Designing a minibinder against a Thermoactinomycetaceae dTTP/UTP pyrophosphatase

The site on this dTTP/UTP pyrophosphatase from Thermoactinomycetaceae is a beta strand flanked by helices, where a few isoleucines lie among arginines, lysines and glutamates. Water already serves the charged groups and the exposed backbone well, so a binder has to replace the hydrogen bonds it displaces and cover nonpolar surface without stranding a charge. All the structures and binding outcomes described here are predicted by computation, and none has been measured at the bench.

Target sequence: MTNKELILASGSPRRQEILADLQLAFQVRTSDVDETLPPGIQPDEAVKYLALKKAQAVASTCSSALVIGADTIVVLDGQILGKPADAADAIRMLSRLQGRVHQVYTGIALIEVEEGHIIREITRARKTDVWMRELSREKMEWYVRTGEPLDKAGAYGIQGYGAILIDRIDGCYFNVVGMSISLLEQMMEELGYSMFDDFSKSRK

Starting binder, 72 residues: SNSDEEITMRFFPPNVKEAVEEVKRLVEKGTKIKRVEFHVTEKQAEEAKRLAEELQKKYPDIKVEYFVEIEQ

Structure prediction before any mutation:
Amino acid sequence: MTNKELILASGSPRRQEILADLQLAFQVRTSDVDETLPPGIQPDEAVKYLALKKAQAVASTCSSALVIGADTIVVLDGQILGKPADAADAIRMLSRLQGRVHQVYTGIALIEVEEGHIIREITRARKTDVWMRELSREKMEWYVRTGEPLDKAGAYGIQGYGAILIDRIDGCYFNVVGMSISLLEQMMEELGYSMFDDFSKSRK
Amino acid sequence: SNSDEEITMRFFPPNVKEAVEEVKRLVEKGTKIKRVEFHVTEKQAEEAKRLAEELQKKYPDIKVEYFVEIEQ
Repeated sequence: MTNKELILASGSPRRQEILADLQLAFQVRTSDVDETLPPGIQPDEAVKYLALKKAQAVASTCSSALVIGADTIVVLDGQILGKPADAADAIRMLSRLQGRVHQVYTGIALIEVEEGHIIREITRARKTDVWMRELSREKMEWYVRTGEPLDKAGAYGIQGYGAILIDRIDGCYFNVVGMSISLLEQMMEELGYSMFDDFSKSRK
Repeated sequence: SNSDEEITMRFFPPNVKEAVEEVKRLVEKGTKIKRVEFHVTEKQAEEAKRLAEELQKKYPDIKVEYFVEIEQ
């Protein structure tokens, strides 16, 4: 039985909801990190790099914890699509994505901290293929006016209003939302933790 | 099961041999490991080199490295 705290190093409401829905006892703690990527980095390495960087920043403030970092990117034709700069940029991104398949990568980092020292770090990444339906200009403009796409990579989310945009996926739904639950659980087991025995809220 | 994910691990171990044995145990259980790094002290460096080389030879598809921490 671990005495470690579980800490989510993410301000994402979607990731917080994922853990809360599992009835896990956890804290949220974030840190501003420079998200500049090394030139030429591949998508899977990019999300692992950023997930680890976010987890490390939080881990430096911990004495006894398992720290979860995560990062999610949208990739079209090998190019990482960030958050849109404004509504017009969101339309441009959606125009590129509509009627095609793209990839969502999410990286997860776990960092073990004992007695104020990092003792182990692991990272993994998961890719999911996502098919966006064809969209008329009118429909793209409607979606952007909801405001929903403006804080999301690729100018869309698979939940909420954006649910009408996605025809199918090949991979993990939660990976597209922001953190694959099955991958997180597997990573916890690889470090010797039982997600529900070690971090569950009293089984409710 | 994880069909296209591989793990990257970094150890900051008090005992390098135990960390290496944990890697072996994980591989034997089917964990797909892409890269392992052992971040060690100067006192551990020769042991880490030997054990990392043995581990790399045993599992050629895993990238095994060690790094010596610099004391202040």

In the starting model, the binder's first strand runs alongside the target's. Binder Thr8, Arg10 and Phe12 make backbone hydrogen bonds with target Thr123, Glu121 and Ile119, respectively, and the binder's first helix adds contacts through Glu22 and Leu26. Every swap is in the binder, and each round is built on and compared with the current lead, the best design up to that point.

Round 1. E6R and I7R together score below the starting design. Binder Ile7, in the first strand, normally rests against target Ile122, Arg124 and Glu190, while Glu6 in the preceding loop only grazes target Thr123 and Arg124. The variant cannot be placed reliably, so its contacts are unknown. Two new positive charges beside target Arg124 could well be repelled, but neither swap is tested alone, and both are dropped.

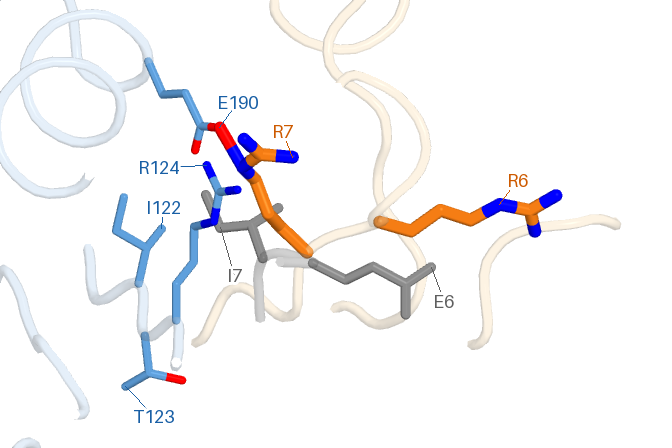
The I7R and E6R swaps near target Ile122, Thr123, Arg124 and Glu190, with old side chains in gray, new ones in orange and target residues in blue. Here and below, any dashes link polar atoms that lie close in one sampled model; only those that persist from model to model count as bonds in the text.

Round 2. I7D with E22W comes out about level with the starting design. Binder Asp7 gives up the packing on target Ile122 and forms a salt bridge with Arg124, though it also sits near the like charge of target Glu190. In the binder's helix, Trp22 trades a salt bridge with target Arg120 for packing against that residue and Leu191. Gains and losses may be cancelling, and the starting design remains the current lead.

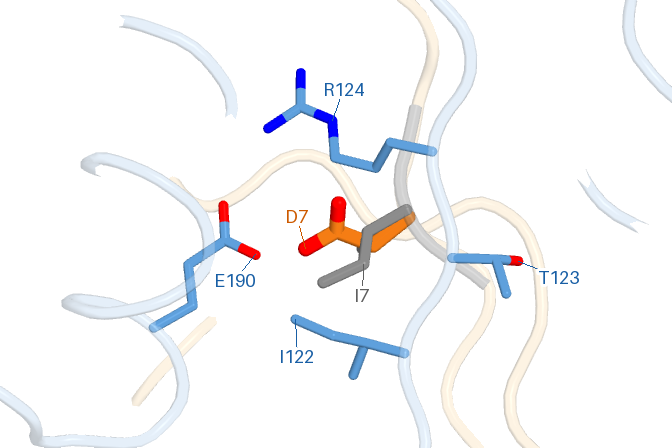
The I7D swap beside target Ile122, Thr123, Arg124 and Glu190.

Round 3. With M9L and F12L, the design is expected to be a weaker binder. In the current lead, strand residue Met9 lies against target Ile122, and binder Phe12, just past the strand, covers target Ile118, Ile119 and Glu121. The variant gives no trustworthy model of the complex. Both positions stay hydrophobic, which suggests that shape or size matters at one or both. Neither swap is kept.

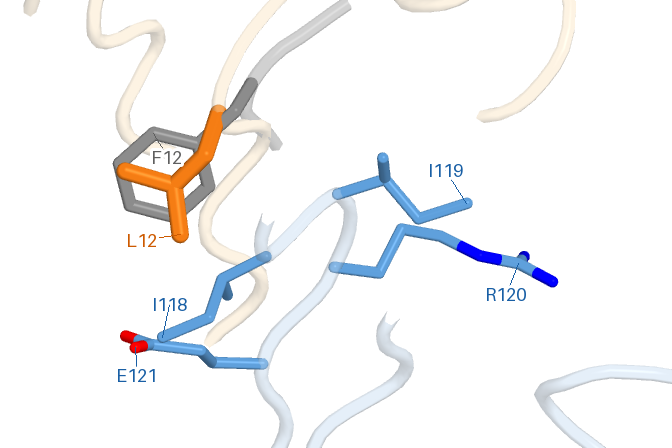
The F12L swap with target Ile118, Ile119, Arg120 and Glu121.

Round 4. E5R and E6K reverse two charges in the binder's N-terminal loop, and the pair scores below the current lead. Binder Glu5 has a backbone hydrogen bond to target Arg124, on a stretch that also carries Arg126 and Lys127. Where the variant sits is uncertain, but a basic loop would plausibly be unwelcome next to so much positive charge. Both glutamates stay.

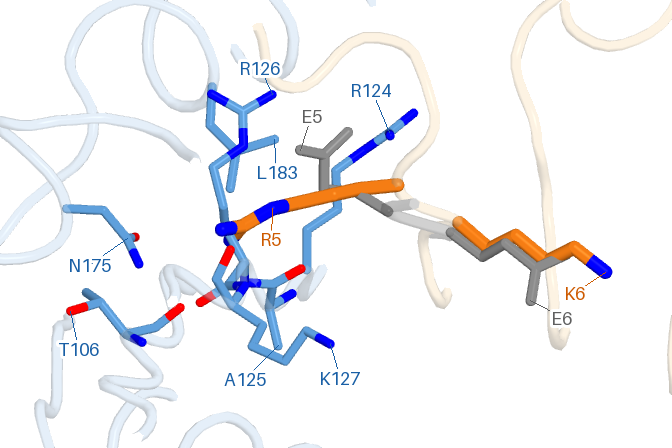
The E5R and E6K variant laid onto the earlier design's pose, with target residues including Arg124, Ala125, Arg126 and Lys127.

Round 5. F12K on its own is expected to make a weaker binder. The swap replaces the ring lying on target Ile118 and Ile119 with a flexible, charged chain, and no dependable binding geometry emerges. Lysine could in principle pair with target Glu121, but the result suggests that covering the isoleucines is worth more. The binder keeps Phe12.

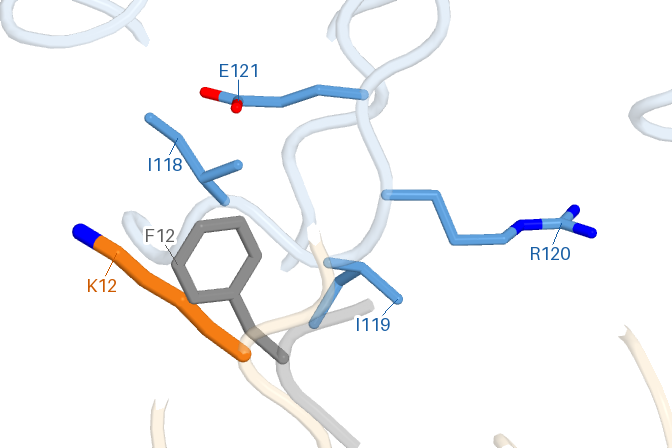
The F12K swap next to target Ile118, Ile119, Arg120 and Glu121.

Round 6. I7M and F11L, both in the first strand, score far above the current lead. Binder Met7 touches the same target residues as isoleucine, namely Ile122, Arg124 and Glu190, and binder Leu11 takes over the contact with target Arg120. Elsewhere, binder Glu6 gains a backbone hydrogen bond to target Lys48, and binder Glu22 now packs against target Arg120. Since the swapped residues keep their partners, the gain may come from fit: unbranched methionine can bend between long side chains, and the smaller leucine may leave room around the arginine. The credit cannot be divided, and both swaps go into the new lead.

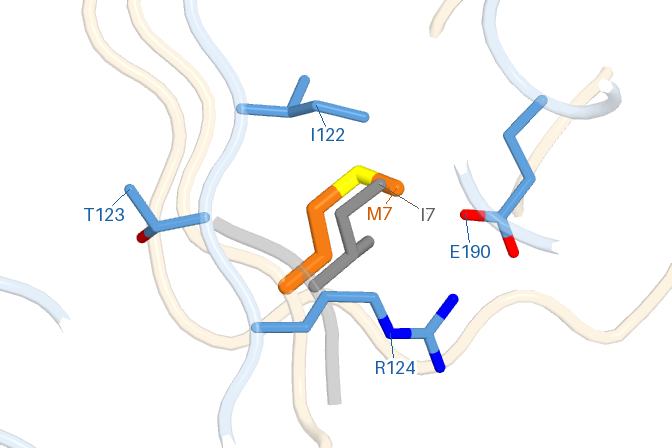
The I7M swap among target Ile122, Thr123, Arg124 and Glu190.

Round 7. R10K leaves the prediction essentially unchanged. Binder Lys10 keeps the backbone hydrogen bond and the packing with target Glu121 but lacks arginine's salt bridge to it. That particular ion pair therefore seems to add little, at least while a long, positive side chain remains. The current lead retains Arg10.

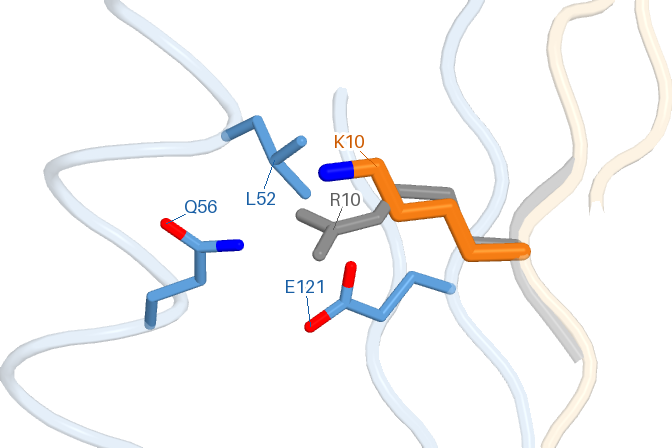
The R10K swap with target Leu52, Gln56 and Glu121.

Round 8. With the loop swaps P14K and K32P, the design is expected to be a stronger binder. Neither original residue has a persistent contact with the target. Now binder Lys14 forms a salt bridge with target Glu115, and binder Pro32 rests against target Arg124. Either addition could help, and proline may also stiffen its loop. The two are carried forward together.

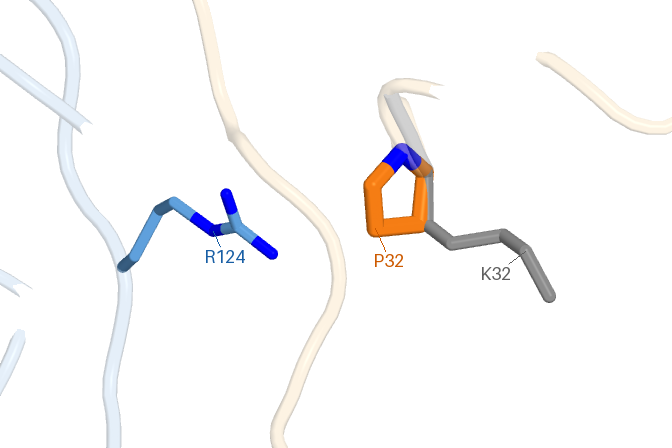
The K32P swap beside target Arg124.

Round 9. M7L alone scores far below the current lead. Binder Leu7 still meets target Ile122 and Arg124 but no longer reaches Glu190. The two contacts gained in round 6 disappear, and binder Lys34 comes near the like charge of target Lys48. New contacts from binder Asp4 to the backbone of target Ala125, and from binder Thr31 to target Glu190, evidently do not compensate. Methionine's reach and flexibility probably matter here beyond simple hydrophobicity, and it stays.

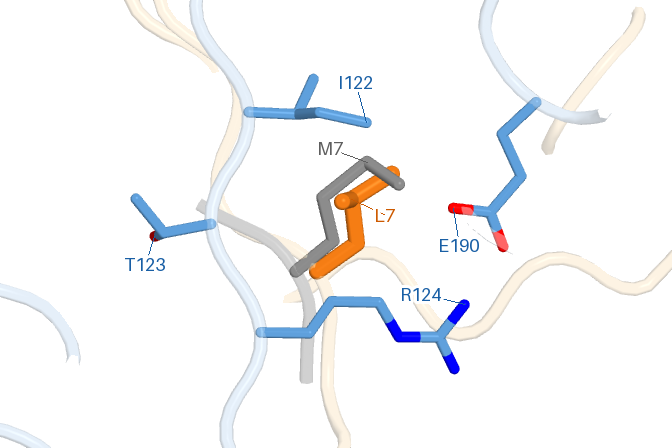
The M7L swap against target Ile122, Thr123, Arg124 and Glu190.

Round 10. M9N combined with F12L is expected to give a far weaker binder. The variant has no reliable placement, so only the old contacts offer a guide. Asparagine puts a short polar group where binder Met9 covers target Ile122, and leucine again removes the ring from target Ile118 and Ile119. The fall is larger than in round 3, which would fit a need for nonpolar character at binder position 9, although the two rounds start from different leads. Both swaps are discarded.

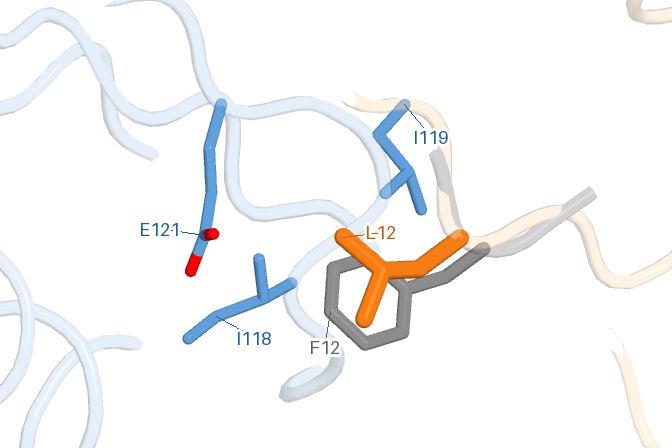
The F12L swap near target Ile118, Ile119 and Glu121.

Round 11. S1H and L26N together score far below the current lead. Binder residue 1 makes no lasting target contact as either serine or histidine. In the helix, binder Leu26 leans on target Glu190, which Asn26 hardly reaches. The salt bridge from binder Lys14 and the packing of binder Glu22 are also lost, while binder Arg10 and Thr31 pick up target Leu52 and Glu190, respectively. L26N is the likelier cause, though it is not isolated, and the lead is unchanged.

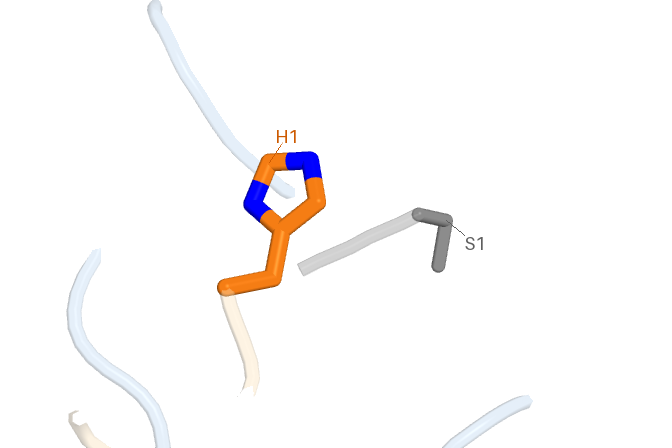
The S1H swap, with the old binder laid onto the new pose and no target residue close enough to be drawn.

Round 12. A variant carrying E5D and M7F is expected to be a much weaker binder. Binder Glu5 pairs with the backbone of target Ala125 in the current lead, whereas Asp5 holds no steady contact. Binder Phe7 touches the same three target residues as methionine, yet neighbouring Thr8 loses its backbone hydrogen bond with target Thr123, and the contacts gained in round 6 go again. One reading is that the bulky ring pries this end of the strand away. Neither swap is adopted.

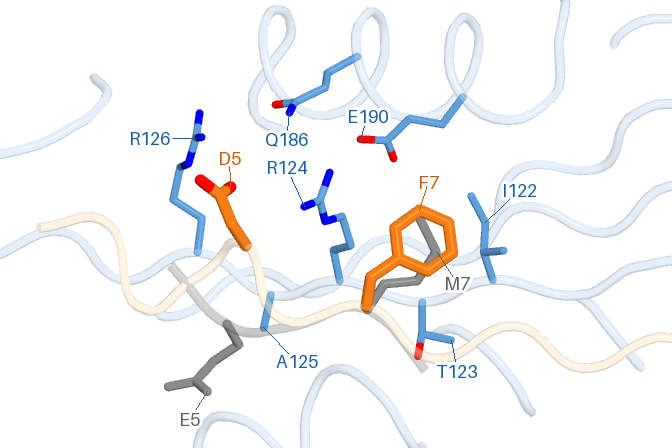
The M7F and E5D swaps with target residues including Ile122, Thr123, Arg124, Ala125 and Glu190.

Round 13. E5D, this time paired with L26P, scores below the current lead. Binder Asp5 exchanges the backbone pairing with target Ala125 for packing on Arg124 and Ala125 and a salt bridge to that arginine. Binder Pro26 loses leucine's contact with target Glu190, and with no amide hydrogen it may also disturb the helix. Those costs could outweigh the new ion pair, although the contacts do not explain why the fall is milder than in round 11. The pair is set aside.

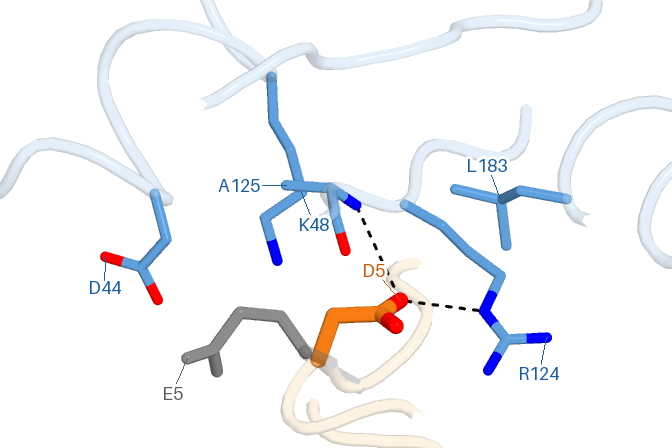
The E5D swap with target Asp44, Lys48, Arg124, Ala125 and Leu183.

Round 14. T8D, a single swap in the first strand, scores above the current lead. Binder Thr8 hydrogen bonds to target Lys48, and Asp8 turns this into a salt bridge while preserving the backbone pairing with target Thr123. The charged interaction apparently outweighs both the nearby like charge of target Glu45 and the loss of the bridge between binder Lys14 and target Glu115. This variant becomes the current lead.

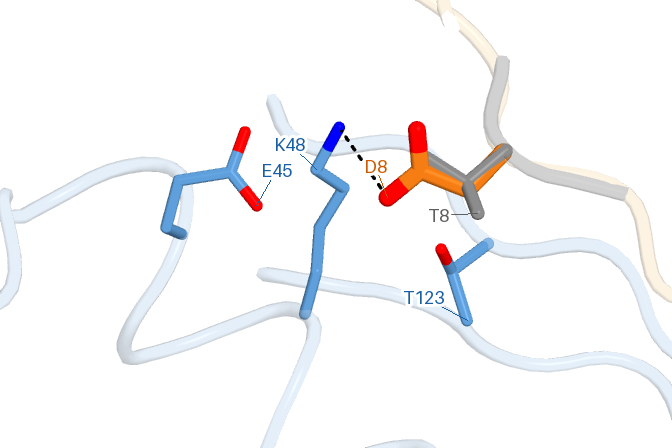
The T8D swap beside target Glu45, Lys48 and Thr123.

Round 15. E6R with R10L is expected to be a weaker binder than the current lead. Binder Arg6 keeps the backbone hydrogen bond to target Lys48. Binder Leu10 keeps the backbone pairing and packing with target Glu121 but cannot form the salt bridge, and binder Lys34 ends up close to target Lys48. Losing that bridge costs little in round 7, so the trouble may be the extra positive charge near the target's lysine, the complete removal of charge at binder position 10, or both. The swaps are not kept.

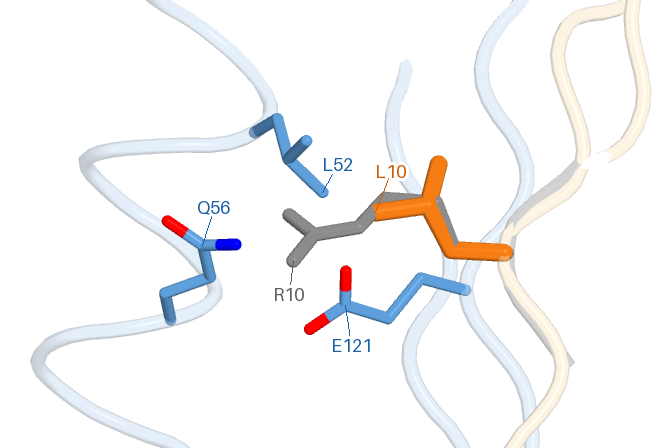
The R10L swap with target Leu52, Gln56 and Glu121.

The best design overall is the lead from round 14, carrying I7M, T8D, F11L, P14K and K32P. It scores far above the start, and its interface is predicted with confidence.

Final binder: SNSDEEMDMRLFPKNVKEAVEEVKRLVEKGTPIKRVEFHVTEKQAEEAKRLAEELQKKYPDIKVEYFVEIEQ

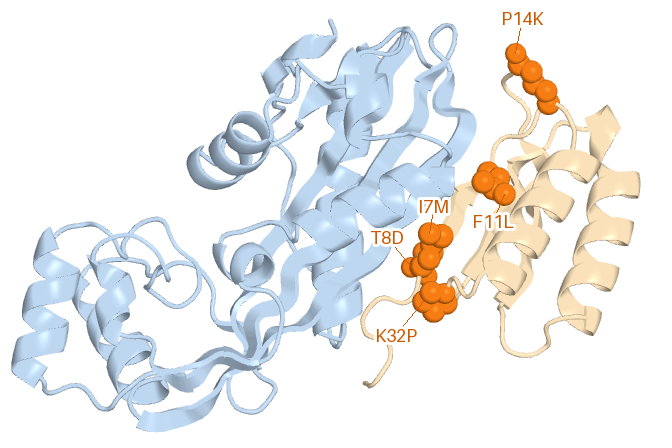
The whole final complex, with the target in pale blue, the binder in pale orange and the side chains that differ from the start as orange spheres.

For this target, the predictions favor a binder strand whose backbone pairs with target Ile119, Glu121 and Thr123, with a loop extending the pairing to Ala125. Along it they favor nonpolar side chains of particular shapes. Binder position 7 does best with methionine spanning target Ile122, Arg124 and Glu190, and leucine is a poor substitute. Binder Phe12 covers target Ile118 and Ile119, and every variant lacking it scores lower. Binder Met9 on target Ile122, binder Leu11 on target Arg120 and binder Leu26 on target Glu190 also appear favored, though only on the evidence of paired swaps.

Around that core, the predictions favor acidic binder residues facing the target's basic ones, most clearly Asp8 opposite target Lys48. In the final model, binder Asp4, Glu5 and Glu22 likewise bridge to target Lys127, Arg126 and Arg120, respectively. Binder position 10 accepts arginine or lysine beside target Glu121. Binder Lys14 and Pro32 help as a pair, although only the proline's contact persists in the final model. The combinations to avoid put positive charge at binder positions 5 to 7, a bulky ring at 7, a short polar residue at 9 or 26, or proline in the helix at 26.